# Tuning a minibinder against an RPN8/RPN11 protein

The target was a Sphingomonadaceae protein annotated as proteasome lid subunit RPN8/RPN11, possibly a single domain of it.

Target sequence: MSVTISRAARKRILAEAAQSPNEEVCGLLFGGESRIVSVLPTINIADNPANSFEIDPAALFAAIRNQRGGGERIVGHYHSHPEGPARPSVRDTEMALDTGRLWLIVTAGEMSLWRAGAPGQLEPVELALASPPSNRQ

Starting minibinder, 77 residues: MTREEAERYAEEKADRIFENPDDEEEALRVIEEILEKFGDYPAGIRIFRKVLIRKAKEKGLVFLLNHLGWQVIKRDQ

Computed backbone of the complex, before any changes:
């Protein structure tokens, strides 16, 4: 089963990762179970952002409140590995405790998608580009 | 505001969360108060997060944030 990502979301995430060669970037993913439609970049508040990430709780709390009010659905997060690889670290896997969440892991020019399964397990998911919208009158 | 003032405020608000960890609406109210108090003071939000993690650890719990609010999960290993 594959998940699509919008061209705009993919482009934004790759650009942010490329512009941060020494520190991890991170942010939120919005969409549905099989779709990443938009993203919200967040400040990485980790104590050591060169090799870890932590999503700014102000942004997370605001996104949760917005979803409860009928806004965009949070489906997961992304973060970068500036030195690679675009795969989960041991720590990423250990922190995958919220079953069903998407984990999008990015390097400069590459990304891979994972879904949290049983606690502490990340399963690879095929990531595809969304089709461009049709032109309509 | 001073760091000491932010720490005291954060401690008080975190205590409310751990009084009833299963009360998602109370946790969201606390979060709104934190966002209002520290909206222009990102270091204050970091302080609050660190206080949450420390208090969970003191109680033998793991603190998690998710789309339903947050969960406090005891780790006995």
């Amino acid at each position: 089963m594959s998940v699509t990502i919008s061209r705009a979301a993919r482009k934004r995430i790759l650009a942010e990762a490329a512009q941060s060669p020494n520190e991890e970037v991170c942010g939120l993913l919005f969409g549905g179970e099989s779709r990443i439609v938009s993203v919200l970049p967040t400040i990485n508040i980790a104590d050591n952002p060169a090799n870890s990430f932590e999503i700014d709780p102000a942004a997370l709390f605001a996104a949760i409140r917005n979803q409860r009010g009928g806004g965009e659905r949070i489906v997961g997060h992304y973060h970068s590995h500036p030195e690679g690889p675009a795969r989960p670290s041991v720590r990423d896997t250990e922190m995958a405790l919220d079953t069903g969440r998407l984990w999008l892991i990015v390097t400069a020019g590459e990304m891979s998608l994972w879904r949290a399964g049983a606690p502490g397990q990340l399963e690879p998911v095929e990531l595809a580009l969304a089709s461009p919208p049709s032109n309509r009158q | 505001m001073t760091r000491e003032e932010a720490e005291r405020y954060a401690e008080e608000k975190a205590d409310r969360i751990f009084e009833n960890p299963d009360d998602e609406e109370e946790a969201l109210r606390v979060i709104e108060e934190i966002l209002e108090k520290f909206g222009d003071y990102p270091a204050g939000i970091r302080i609050f997060r660190k206080v949450l993690i420390r208090k969970a650890k003191e109680k033998g719990l793991v603190f998690l944030l998710n789309h339903l609010g947050w969960q406090v999960i005891k780790r006995d290993q």

The starting site centered on a target helix that offered a nonpolar patch (P57, A58, L60 and F61) followed by the positively charged R65 and R68. Target loops added I45, E54 and L97. The binder covered the patch with I31 and L35 from helix 2, its own I45 from helix 3, L65 from helix 4 and W70 from its tail loop. Around the edge, binder E25, E32 and R49 formed salt bridges with target R68, R65 and E54, respectively.

All structures and outcomes here were computed, and none has been tested in the lab. Each step began from the best design so far, and its changes were kept only if they improved on it.

## Step 1: E25M/I31V/R75I

E25M/I31V/R75I was predicted to weaken binding. The changes removed the charge that paired with target R68, shortened a side chain resting on target F61, and altered a tail residue with no stable partner. The variant could not be placed reliably, and no single change could be blamed.

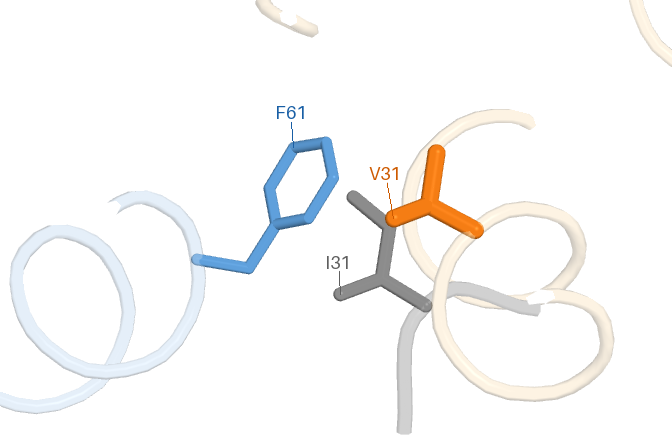
I31V beside target F61, with the old side chain in gray, the new one in orange and the target in blue. The close-ups each come from a single predicted structure, whose polar contacts are dashed; some don't hold up in repeat predictions, and the text doesn't count them.

## Step 2: R46S/L65F

The computed outcome of R46S/L65F was a loss of binding. Binder R46 had hydrogen-bonded to the backbone of target I45, while L65 lay against target L60 and F61. Serine may have been too short or phenylalanine too bulky, but no dependable complex emerged to settle it.

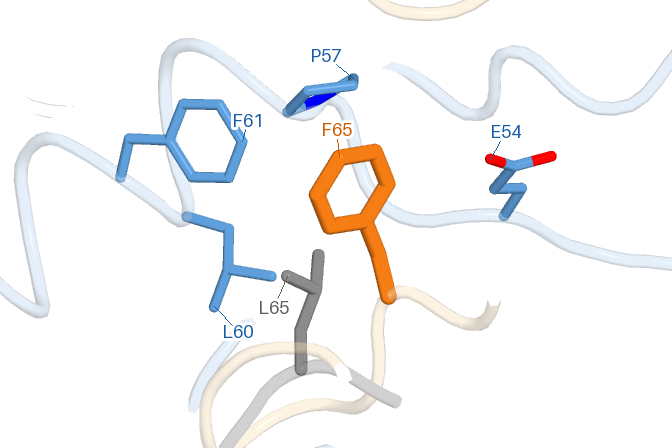
L65F with target E54, P57, L60 and F61.

## Step 3: L35I/I45L

Relative to the best design so far, L35I/I45L made the modelled interaction weaker. Binder L35 had touched target A58 and F61, and binder I45 had touched target P57 and A58. These swaps preserve size but move a branch point, so shape may have mattered, although the variant's placement was uncertain.

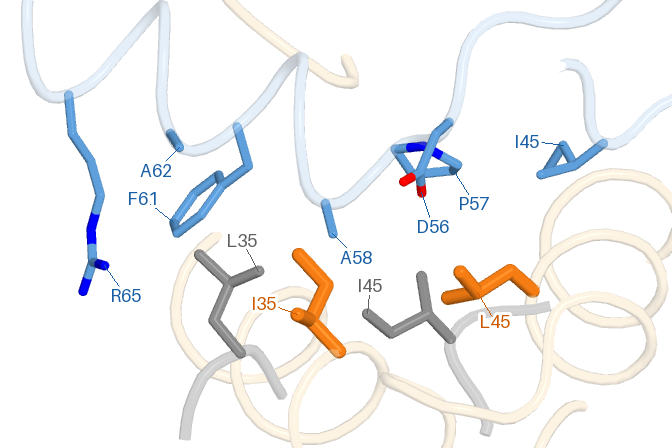
L35I/I45L near target P57, A58, F61 and R65.

## Step 4: E25M/L65Q

After E25M/L65Q, predicted affinity held. Methionine gave up the salt bridge to target R68, and glutamine stayed against target L60 but left F61. Binder N66 and H67 picked up contacts with target D98, perhaps offsetting those losses.

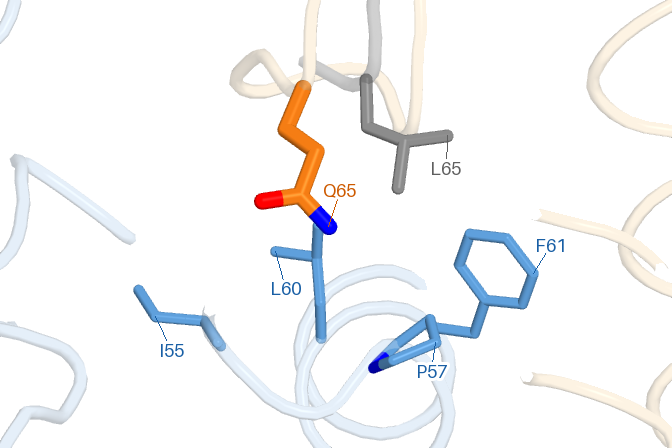
L65Q with target I55, P57, L60 and F61.

## Step 5: L28S/E32D

Carrying L28S/E32D, the binder was expected to bind like the best design so far. Serine hydrogen-bonded to target R68, where leucine had simply rested, and aspartate moved position 32's salt bridge from target R65 to R68. The binder shifted, losing E25's bridge but bringing N66 against target D98, in what looked like an even trade.

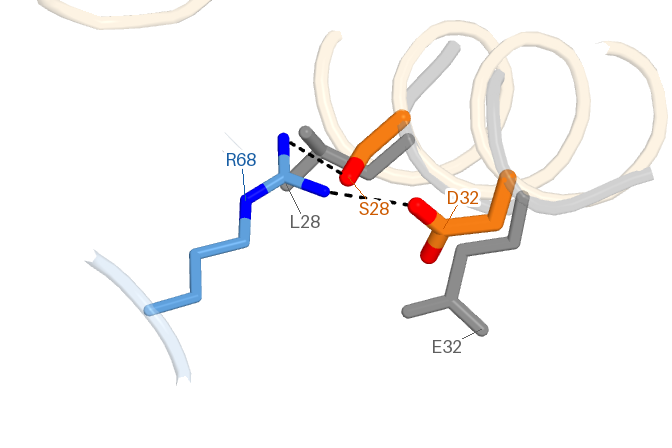
L28S/E32D around target R68, with the old binder overlaid on the new pose.

## Step 6: I31D/R46F/K50R

I31D/R46F/K50R was predicted to weaken binding sharply. Aspartate put a charge where isoleucine had met the ring of target F61, and phenylalanine could not supply arginine's hydrogen bond to target I45. Binder K50 had only grazed target D47. Burying a charge was a plausible cost, but the changes came together and yielded no trustworthy structure.

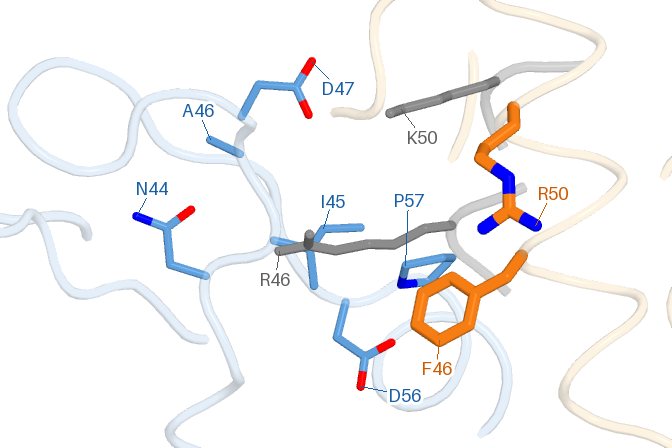
R46F/K50R near target I45, D47, D56 and P57.

## Step 7: L65I

L65I produced no real change in computed binding. Isoleucine only brushed target L60 and F61, where leucine had sat snugly. Together with step 4, this suggested that close packing at binder position 65 was dispensable.

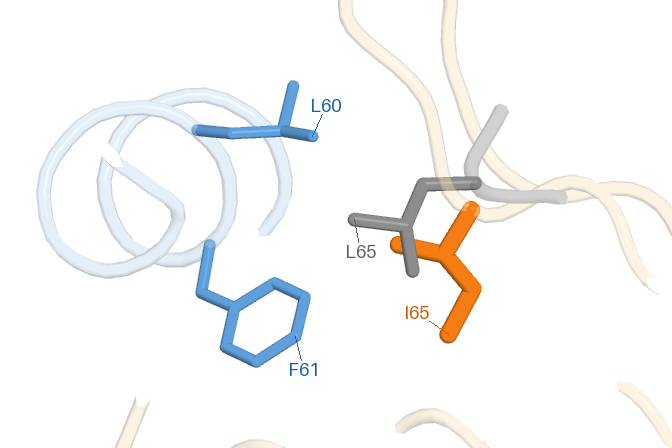
L65I beside target L60 and F61.

## Step 8: I31V

I31V alone made the modelled interaction neither stronger nor weaker. Valine still reached target F61, so this shortening by itself did not explain step 1. The starting sequence remained the best design so far.

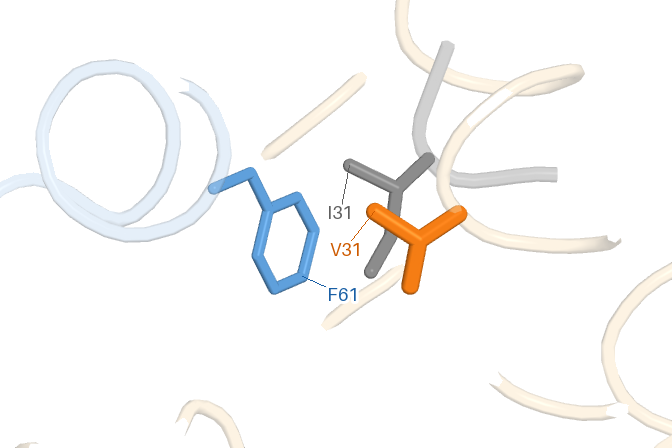
I31V next to target F61.

## Step 9: H67R/I73V

As a result of H67R/I73V, predicted affinity increased greatly, and both changes were kept. In helix 4, histidine had skimmed target R101, whereas R67 made a backbone hydrogen bond to it and lay against the acidic target D98. In the tail, I73 had lacked a stable partner. V73 nestled among target F53, R91, D92, M95 and W103 and paired its backbone with that of F53.

The whole binder shifted too, bringing F63 onto target L97 and letting W70 hydrogen-bond to target E54. Anchoring the tail probably helped, though neither change was tested alone.

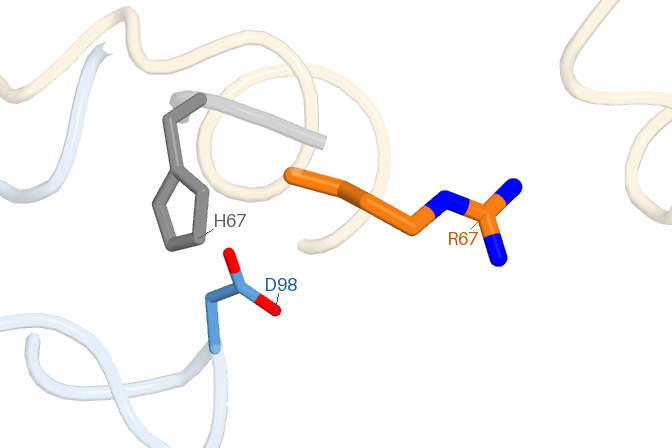
H67R near target D98, with the old binder overlaid on the new pose.

## Step 10: L35V/I45W/R49V

Carrying L35V/I45W/R49V, the binder was expected to bind far worse than the step 9 design, and its position on the target became unclear. Binder L35 and I45 had both touched target F61, so shrinking one and greatly enlarging the other may have spoiled the fit. Valine at 49 also ruled out the salt bridge to target E54.

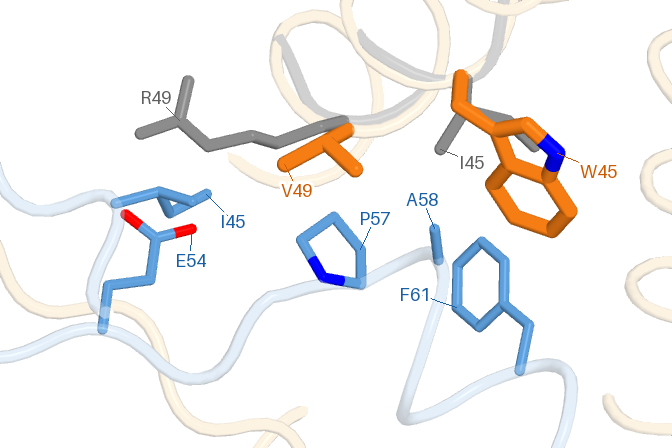
I45W/R49V overlaid on the earlier design's pose, with target I45, E54, P57, A58 and F61.

## Step 11: F63E

F63E was predicted to weaken binding severely. Glutamate still touched target L97, but a carboxylate is a poor substitute for an aromatic ring against leucine. Binder R67 and W70 also lost their hydrogen bonds to target R101 and E54, suggesting a wider disturbance that a new salt bridge from R46 to target D56 could not offset.

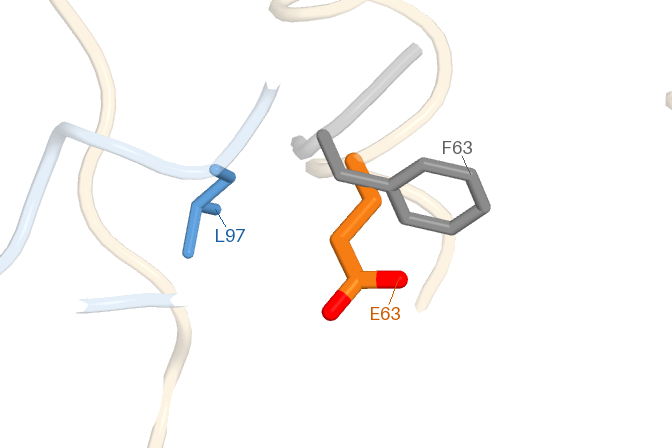
F63E beside target L97.

## Step 12: R46Y

The computed outcome of R46Y was a gain in binding, and the change was carried forward. In the step 9 design, this helix 3 arginine had no lasting contact. Tyrosine lay against target D56 and P57 and hydrogen-bonded to D56. A ring with a polar tip seemed well suited to a proline beside an aspartate.

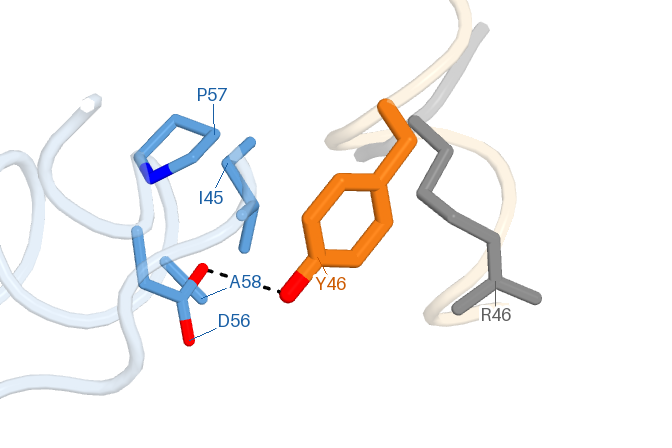
R46Y with target I45, D56, P57 and A58.

## Step 13: R49W/W70V/Q71L

Relative to the step 12 design, R49W/W70V/Q71L left the modelled interaction about as strong. W49 replaced the salt bridge to target E54 with a hydrogen bond and spread over target P57, L60 and F61. V70 lost a hydrogen bond to the backbone of target I55, while L71 kept glutamine's aromatic neighbors and added packing against that same I55. The gains and losses may have cancelled.

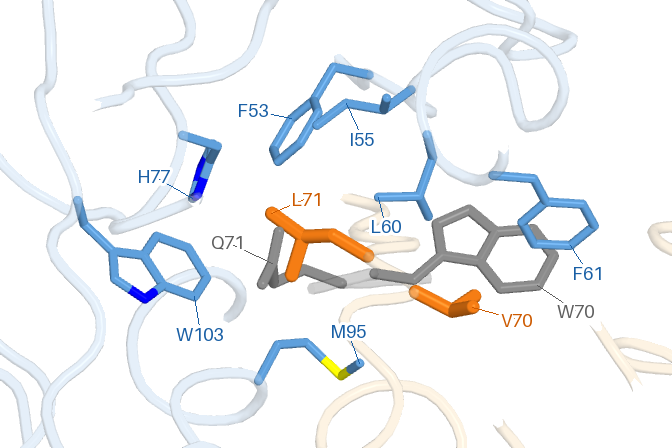
W70V/Q71L among target F53, I55, L60, H77 and W103.

## Step 14: R49K

With R49K, predicted affinity fell steeply. Lysine kept the salt bridge to target E54 and the contact with P57, losing only target I45. Since W49 had also lacked that contact, the contacts did not explain so large a drop. Positive charge alone was evidently not enough.

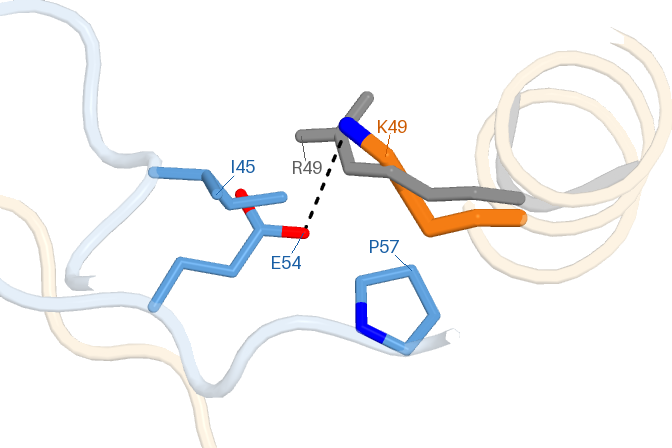
R49K with target I45, E54 and P57.

## Step 15: K74D/R75Q

With K74D/R75Q in its tail, the binder was expected to match the best design so far. Aspartate turned a like-charge encounter with target R91 into a salt bridge. However, glutamine gave up arginine's contact with target L97, and binder V72 left target E54, possibly erasing any benefit.

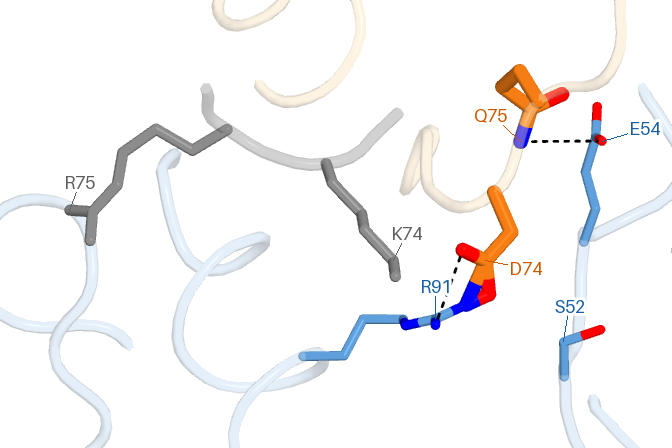
K74D/R75Q near target S52, E54 and R91, with the old binder overlaid on the new pose.

## Step 16: Y46M/W70I/V73W

Y46M/W70I/V73W was predicted to leave binding essentially unchanged. M46 stayed on target P57 without the hydrogen bond to D56, and I70 exchanged tryptophan's contacts for target F61. V73 made only glancing contacts in the step 12 design, whereas W73 pressed against target R91 and M95 and hydrogen-bonded to E94, perhaps compensating.

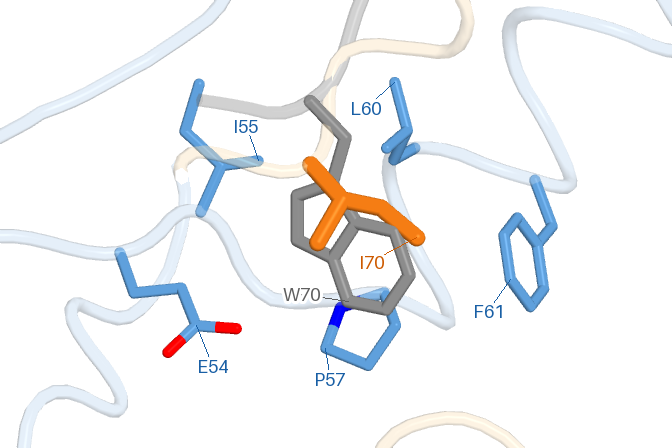
W70I with target E54, I55, P57, L60 and F61.

## Step 17: Y46E/Q71D/R75L

The computed outcome of Y46E/Q71D/R75L was a large loss of binding. E46 lost tyrosine's hold on target D56 and P57, plausibly through repulsion between the acids. D71 hydrogen-bonded to target H77 but left F53 and placed a charge against W103, while L75 lost contact with target L97. Either new acid could have been costly.

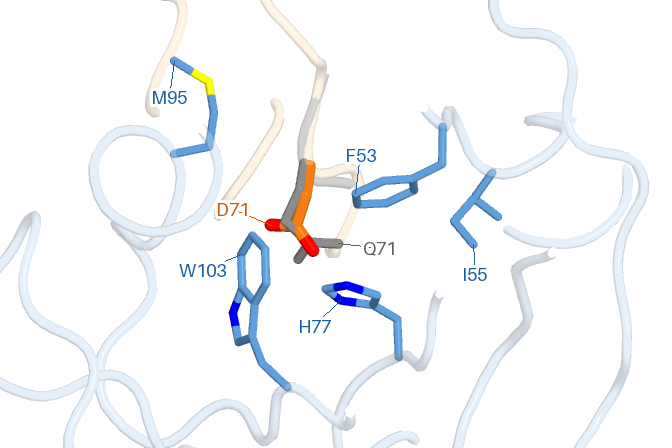
Q71D among target F53, I55, H77, M95 and W103.

## Step 18: R49Y/K50R/N66A

Relative to the best design so far, still that of step 12, R49Y/K50R/N66A made the modelled interaction stronger, and it was kept. Y49 replaced the salt bridge to target E54 with a hydrogen bond and stayed against P57. Position 50 remained without a stable partner, and A66 touched target L97 as asparagine had.

Elsewhere, binder Y46 reached target A58, R67 regained target D98, and W70 moved from target P57 and L60 to M95. This repacking may have helped, but no single change could be credited.

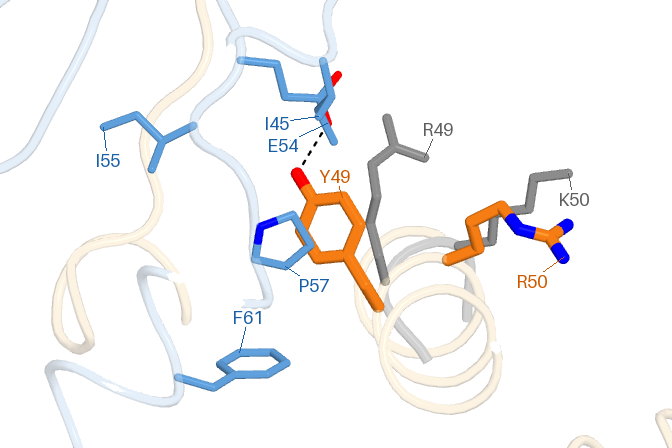
R49Y/K50R with target I45, E54, I55, P57 and F61.

## The resulting design

The best design overall came from step 18. It carried R46Y/R49Y/K50R/N66A/H67R/I73V and was predicted to bind far better than the start.

Final sequence: MTREEAERYAEEKADRIFENPDDEEEALRVIEEILEKFGDYPAGIYIFYRVLIRKAKEKGLVFLLARLGWQVVKRDQ

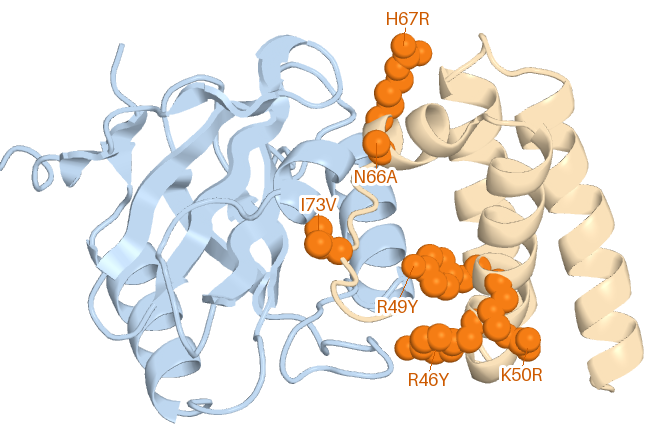
The final complex, with the target in pale blue, the binder in pale orange and the side chains that differ from the start as orange spheres.

## What this target wants from a binder

The predictions favored nonpolar cover for target F61, supplied by binder I31, L35, I45 and F48. Beside it, they favored tyrosines at binder positions 46 and 49, which could rest on target P57 while hydrogen-bonding to D56 and E54. The evidence was cleanest at 46, where tyrosine was tested alone.

They also favored an interface extending through helix 4 and the tail. That meant phenylalanine over glutamate at 63, arginine at 67 by target D98, an uncharged residue at 71 against target F53, H77 and W103, and a nonpolar one at 73 near target M95. In the final model, the tail's backbone paired with target F53 and I55, while binder K74 and R75 formed salt bridges with target E54 and E24.

The clearest changes to avoid were F63E and the seemingly conservative R49K. Combinations that put acids at binder positions 31, 46 or 71, or reshaped 35 and 45 together, were also disfavored, while those that rearranged salt bridges around target R65, R68 and R91 brought no predicted gain.